A lone phenylalanine is the only aromatic residue in this largely helical site, which belongs to a DsbA family protein from Streptomyces. Acidic and aliphatic side chains make up most of the rest. The binder began as a 78-residue miniprotein with two helices at the interface.

Target sequence: MSDSTTARPVVLDVWCELQCPDCRSALEDLRALRERYGDRLELRLRHFPLEKHKHSFAAAQAAEEAAEQGKGWPYVEATLARTEELAAKGEPFLLEVARELGLDAEELDTALVDGRHILVVDADHAEGKAIGVTGTPTYVIDDQRLDGGKSQEGLRARIEEIADRLLAEADSGSGA

Starting binder: SEETRKRLEFYREELKINLILAEQQFARKLKENYDEFKIEGKLSKEEFFENLKKIIKKFFETIKRIFKNHPEYFKAAQ

In silico complex, binder last:
Amino acid sequence: MSDSTTARPVVLDVWCELQCPDCRSALEDLRALRERYGDRLELRLRHFPLEKHKHSFAAAQAAEEAAEQGKGWPYVEATLARTEELAAKGEPFLLEVARELGLDAEELDTALVDGRHILVVDADHAEGKAIGVTGTPTYVIDDQRLDGGKSQEGLRARIEEIADRLLAEADSGSGA
Amino acid sequence: SEETRKRLEFYREELKINLILAEQQFARKLKENYDEFKIEGKLSKEEFFENLKKIIKKFFETIKRIFKNHPEYFKAAQ
Repeated sequence: MSDSTTARPVVLDVWCELQCPDCRSALEDLRALRERYGDRLELRLRHFPLEKHKHSFAAAQAAEEAAEQGKGWPYVEATLARTEELAAKGEPFLLEVARELGLDAEELDTALVDGRHILVVDADHAEGKAIGVTGTPTYVIDDQRLDGGKSQEGLRARIEEIADRLLAEADSGSGA
Repeated sequence: SEETRKRLEFYREELKINLILAEQQFARKLKENYDEFKIEGKLSKEEFFENLKKIIKKFFETIKRIFKNHPEYFKAAQ
């Protein structure tokens, strides 16, 4: 009898908002984690818009629309790379990024107006608050919260340590 | 609960904001269509009126979506 067991990917949640300079600084590590683990790591962007960042709520909704159009992470990366432009321009910048990526910018504009993504963004924010997120970026892996808002030093290595352990456990499991 | 009440108040305010944004989007699209036709000369008379029909249809569809996406779902959930 063949016992074929597939482990679910390791989930890494990142609470983030798109005006945040520290989230911008995290991009290199997030990119490296995606490359290292491929399909064995599910990297999830969790929205944590901040009232002090005027455009963070709209940007979160734009990122959700971009994800629906198939380019969620490219949109997040492009937007975070230019946080000063988002801060200065707001929604016109969000549409500019959409056009640069070949997205349907008219539909994204409508998504910002009709509120279709408000529920997802608010649910992420509420969950973040419930688990103690107070700043961005904040990582959760294996129910361990790692705060990245002060320093990124050593965080990728810690995430890799946890992910490697979980994957090793799944690979050696007896068909769990 | 207090959390449910705060979330409903948040969505009520978001509804107001979304309606304002819809009116602003409508006004901008009307102005762009007019400018392209009258000032820039980029549109035929027929194109201008076809765009106008689309802009009006899109506006009412957007209003309909705003109400579909808003507070009754959270009120019913809590």

Every structure and change in binding described here was computed, not measured. All substitutions were in the binder, and each trial was built on and compared with the current lead, initially the starting design.

## Trial 1: L21K

The L21K mutant showed enhanced predicted binding. Leu21, on the binder's first helix, had rested against target Val113. Lysine kept that contact and added a salt bridge to target Glu91, probably because it offers both a hydrocarbon stem and a charged tip. A few contacts elsewhere slipped, but this became the current lead.

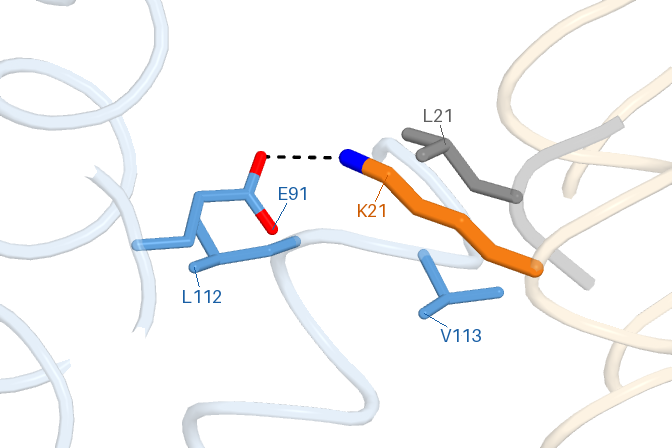
L21K near target Glu91 and Val113, with the old side chain gray, the new one orange and target residues blue. In every panel, a dashed line is a polar contact in that particular model; some don't hold up in repeat predictions, and the text doesn't count them.

## Trial 2: E14Q, Q25K, H70L, P71K

With E14Q, Q25K, H70L and P71K applied, predicted binding went up. Gln25 had only grazed the target, whereas Lys25 formed salt bridges to its Glu106 and Asp109 and a hydrogen bond to Thr110. Position 14 shifted from target Phe57 to Ile118. On the second helix, positions 70 and 71 let go of target Ile118 and Leu119, and binder Tyr73 took up both. Charge pairing is a plausible cause, though no substitution was isolated. All four were carried forward.

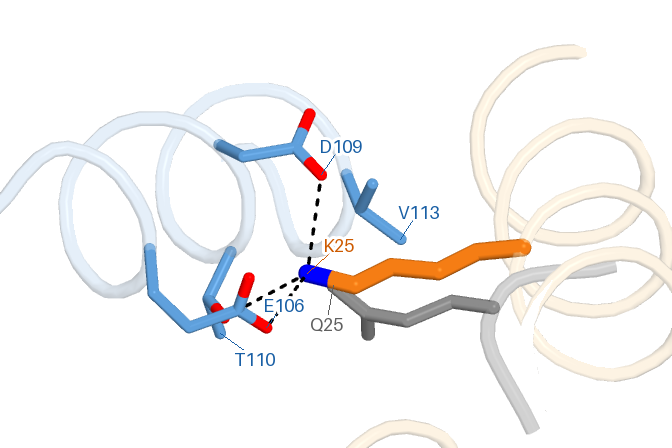
Q25K with target Glu106, Asp109 and Thr110.

## Trial 3: F10Y

In the F10Y variant, the modelled interaction was preserved. The ring left target Phe57 and hydrogen-bonded to Asp122, which lost its salt bridge to binder Arg7. This looked like an even trade, and the current lead kept Phe10.

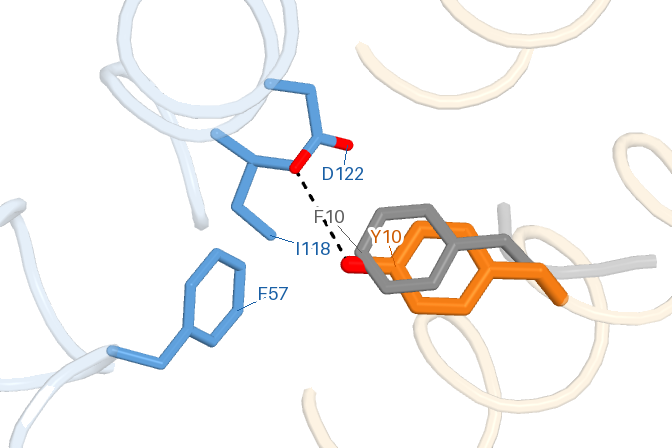
F10Y with target Phe57 and Asp122.

## Trial 4: Q14M

With Q14M, the binder's predicted hold was unchanged. Methionine lay against target Ile118 as glutamine had, suggesting that either side chain could cover it. Gln14 stayed.

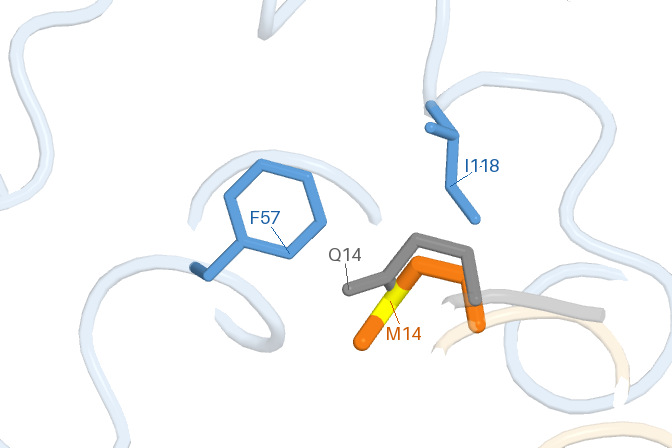
Q14M with target Phe57 and Ile118.

## Trial 5: K21F, K25Y

What K21F and K25Y did was reduce computed binding. Phe21 lost the salt bridge to target Glu91 and scarcely reached Val113. Tyr25 hydrogen-bonded to target Glu106 and leaned on Asp109 and Val113, but could not pair charges. Removing positive charge opposite these acids probably hurt, and both lysines were retained.

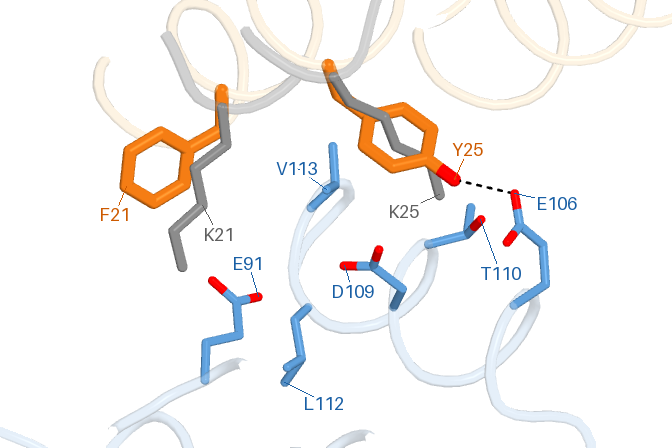
K21F and K25Y with target Glu91, Glu106, Asp109 and Val113.

## Trial 6: R7Y

The R7Y variant was predicted to bind worse. Arg7, early in the first helix, had formed a salt bridge with target Asp122, which tyrosine only brushed. That loss may have mattered, although the same bridge had gone in trial 3 without net cost. Arg7 stayed.

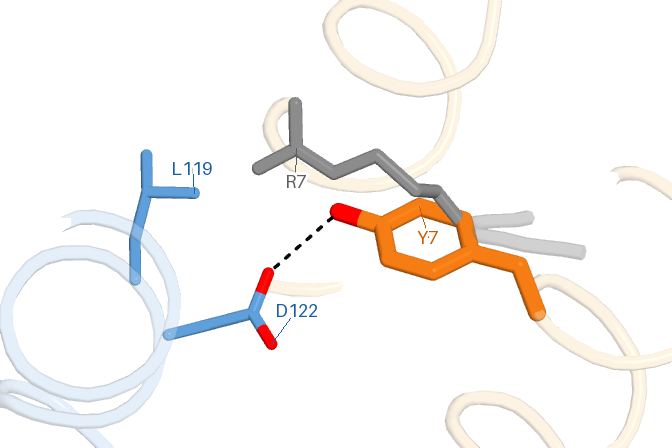
R7Y with target Leu119 and Asp122.

## Trial 7: R7Y, F10L, K58Y, Y73F

The mutant carrying R7Y, F10L, K58Y and Y73F preserved predicted binding. Positions 7 and 10 lost target Asp122 and Phe57, respectively. Tyr58 added a hydrogen bond to target Thr110, while Phe73 gave up one to the Gly115 backbone and lay against Ile118 and Asp122. Something apparently offset R7Y, perhaps Tyr58 or new contacts from binder Asn18 and Asn69. None of the four was kept.

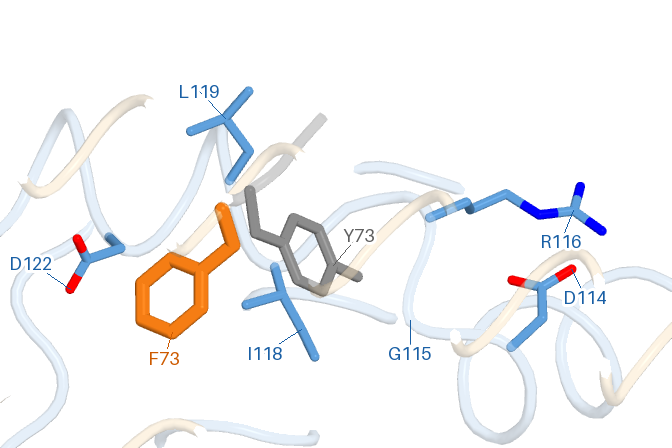
Y73F with target Gly115, Ile118, Leu119 and Asp122.

## Trial 8: K25R

When K25R was applied, computed binding stayed flat. Arginine kept the bonds to target Asp109 and Thr110 and gained contact with Val113, but lost Glu106. Binder Arg28 also lost its bridge to Asp109. Either positive residue seemed to serve, and Lys25 remained.

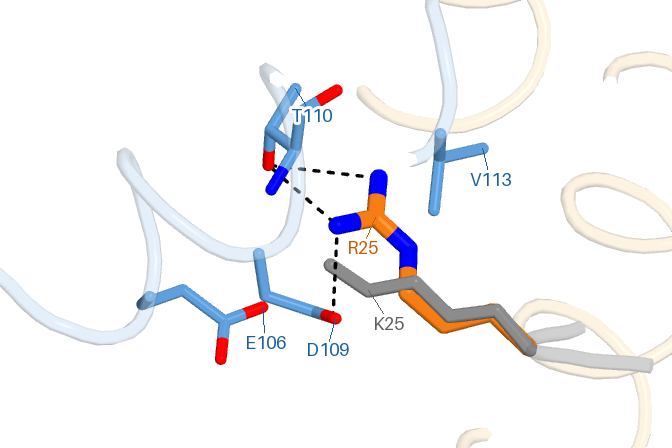
K25R with target Glu106, Asp109, Thr110 and Val113.

## Trial 9: K21F

In the K21F variant, the predicted interaction was weakened. The ring merely skimmed target Glu91 and Val113, both of which lysine had engaged. This substitution was thus harmful even without K25Y, supporting the case for a flexible, positive side chain here. Lys21 stayed.

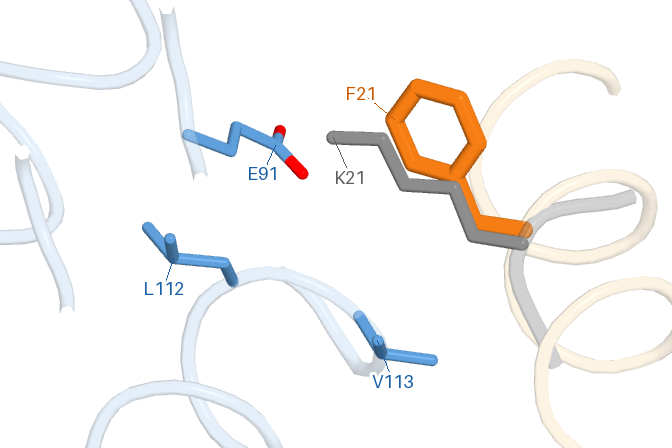
K21F with target Glu91 and Val113.

## Trial 10: Q24N, E36K

With Q24N and E36K, the modelled hold on the target was unchanged. Neither first-helix position made lasting contact before or after, which probably explains why even a charge reversal went unnoticed. Neither was adopted.

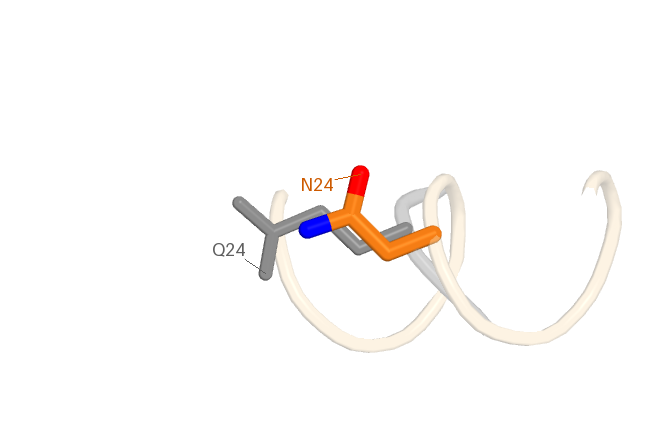
Q24N, with no target residue close enough to draw.

## Trial 11: Q14M, K21M, A22S, K25Q

Together, Q14M, K21M, A22S and K25Q sharply reduced predicted binding. Met14 still touched target Ile118, and Ser22, like alanine, hardly reached Val113. Met21 kept target Val113 but lost Glu91, while Gln25 had only a hydrogen bond to Asp109 in place of lysine's salt bridges. Since Q14M alone had been neutral, the missing charges were the likeliest cause. The current lead stood.

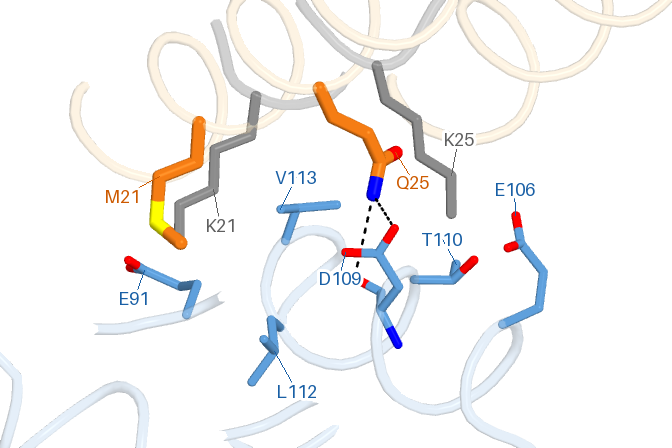
K21M and K25Q with target Glu91, Glu106, Asp109 and Val113.

## Trial 12: Y73F

The Y73F variant was expected to bind about the same. Without its hydroxyl, the ring lost the hydrogen bond to the backbone of target Gly115, but it kept Ile118 and exchanged Leu119 for Asp122. Binder Tyr11 also lost its hydrogen bond to Asp122, while other small contacts appeared. The hydroxyl seemed dispensable, though Tyr73 was retained.

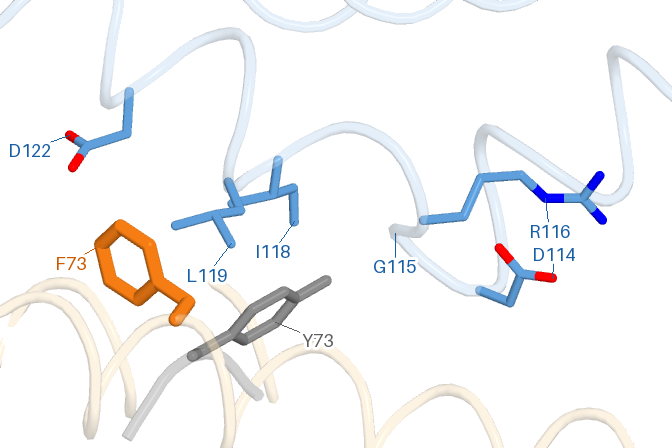
Y73F with target Gly115, Ile118, Leu119 and Asp122.

## Trial 13: N18Y, K25H, K58Y, Y73W

The mutant with N18Y, K25H, K58Y and Y73W showed diminished predicted binding. Tyr18 settled against target Val113, Gly115 and Ile118, which asparagine had only skirted, and Trp73 traded a hydrogen bond to Gly115 for one to Asp122. However, His25, likely uncharged, lost the salt bridges to target Glu106 and Asp109, Tyr58 lost Thr110, and binder Phe10 left Phe57. The blame could not be assigned to one substitution, and all were discarded.

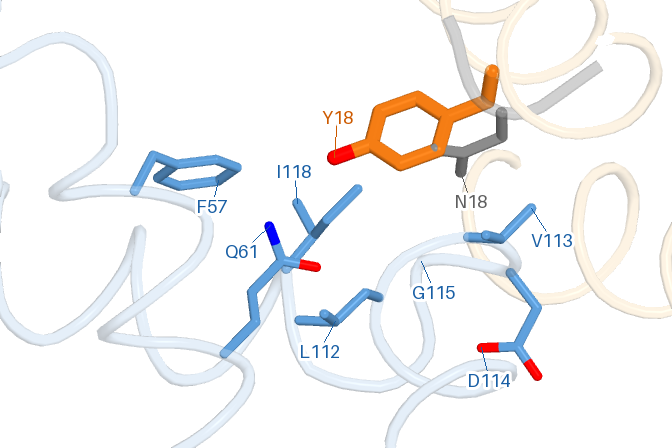
N18Y with target Val113, Gly115 and Ile118.

## Trial 14: R28K

With R28K applied, computed binding went down. Arg28, on the first helix, had bridged to target Asp109, whereas lysine made no stable contact despite its identical charge. Arginine's longer reach may have mattered, although trial 8 had tolerated losing this bridge when another arginine engaged Asp109. Arg28 stayed.

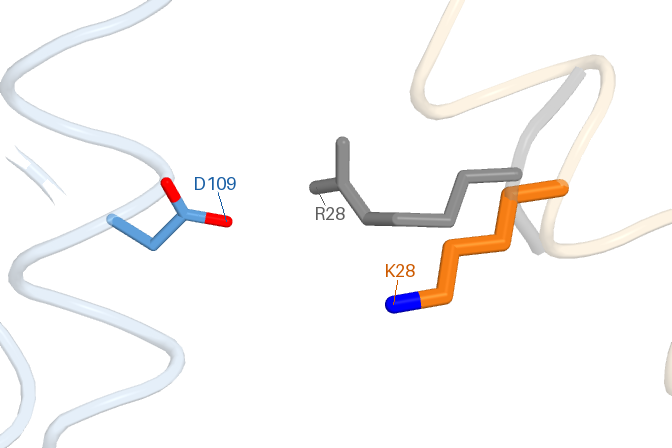
R28K with target Asp109.

## Trial 15: I66V

In the I66V variant, the predicted interaction was preserved. Valine sat against target Asp114 from the second helix just as isoleucine had, so the extra carbon apparently added little. Ile66 was kept.

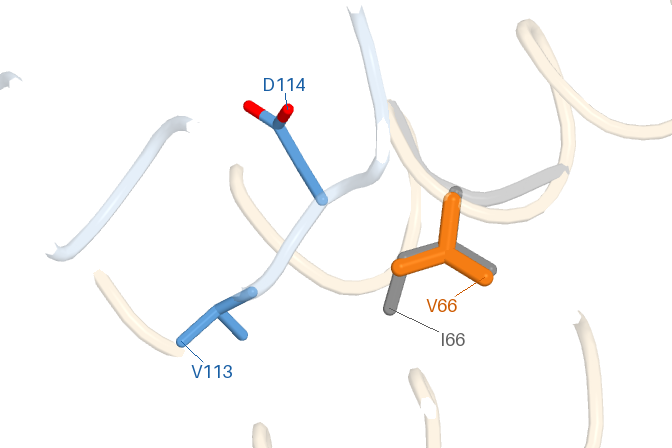
I66V with target Val113 and Asp114.

## Trial 16: N18M

With N18M, the binder's modelled hold was stronger. Asn18, on the first helix, had hovered over target Leu112 through Gly115 and Ile118 without firm contact. Methionine lay against target Val113 and Asp114, presumably because a longer, flexible, nonpolar chain filled the gap better. This became the current lead.

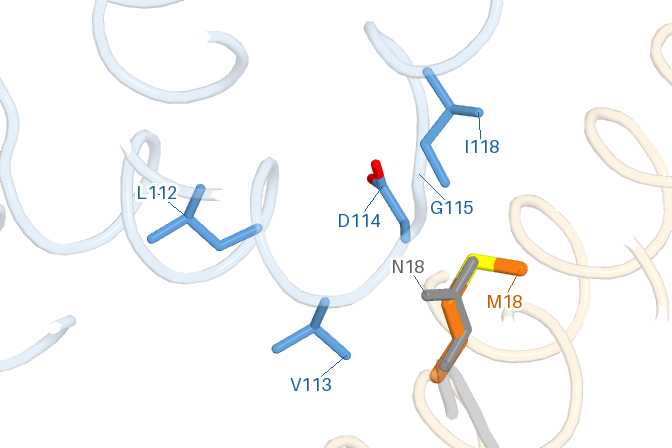
N18M with target Val113, Asp114 and Ile118.

## Trial 17: L15F, A22L

What L15F and A22L did was boost predicted binding. Ala22 had scarcely reached target Val113, and leucine closed that distance. Position 15 made no lasting target contact with either residue. Binder Tyr11 regained target Ile118, while Lys25 lost its hydrogen bond to Thr110. Leu22 offered the more direct explanation, but an indirect effect of Phe15 could not be excluded. Both were kept.

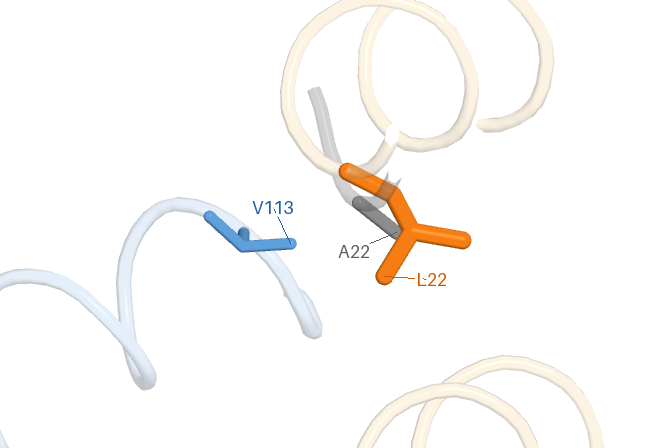
A22L with target Val113.

## The final design

The best design came from trial 17 and carried E14Q, L15F, N18M, L21K, A22L, Q25K, H70L and P71K. It was predicted to bind far better than the start, with a confidently modelled interface.

Final binder: SEETRKRLEFYREQFKIMLIKLEQKFARKLKENYDEFKIEGKLSKEEFFENLKKIIKKFFETIKRIFKNLKEYFKAAQ

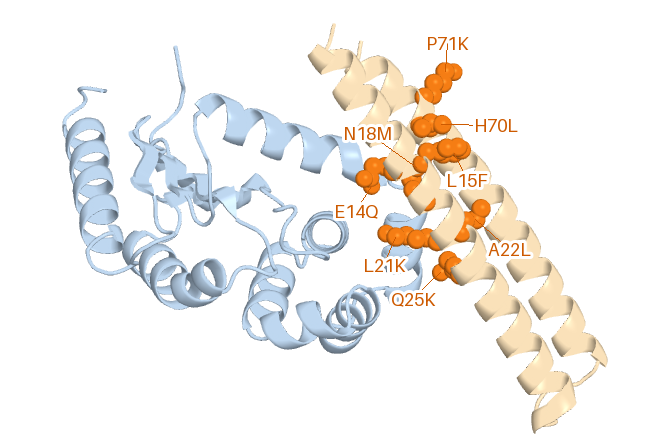
The final complex, with the target pale blue, the binder pale orange and side chains that differ from the start as orange spheres.

## What the target wants

The predictions favor a first helix that presents positive charge to the target's acids: Lys21 for Glu91, lysine or arginine at 25 for the Glu106 and Asp109 patch, and arginine specifically at 28 for Asp109. Binder Lys29 also paired with target Glu106 but was never varied. Alongside these charges, the predictions favor nonpolar side chains long enough to reach target Val113 and Asp114, namely Met18 and probably Leu22.

Binder Phe10, Tyr11, Gln14 and Tyr73 covered the target's Phe57, Ile118 and Leu119 surface, while Arg65, Ile66 and Asn69 gathered around its Asp114. Conservative substitutions at binder positions 10, 14, 66 and 73 were tolerated without predicted gain.

The main thing to avoid is losing the charges at binder positions 21 and 25, since every variant that neutralized either was predicted to bind worse. Tyrosine at 7 was also unfavorable on its own, although the Arg7 salt bridge was absent from the final model.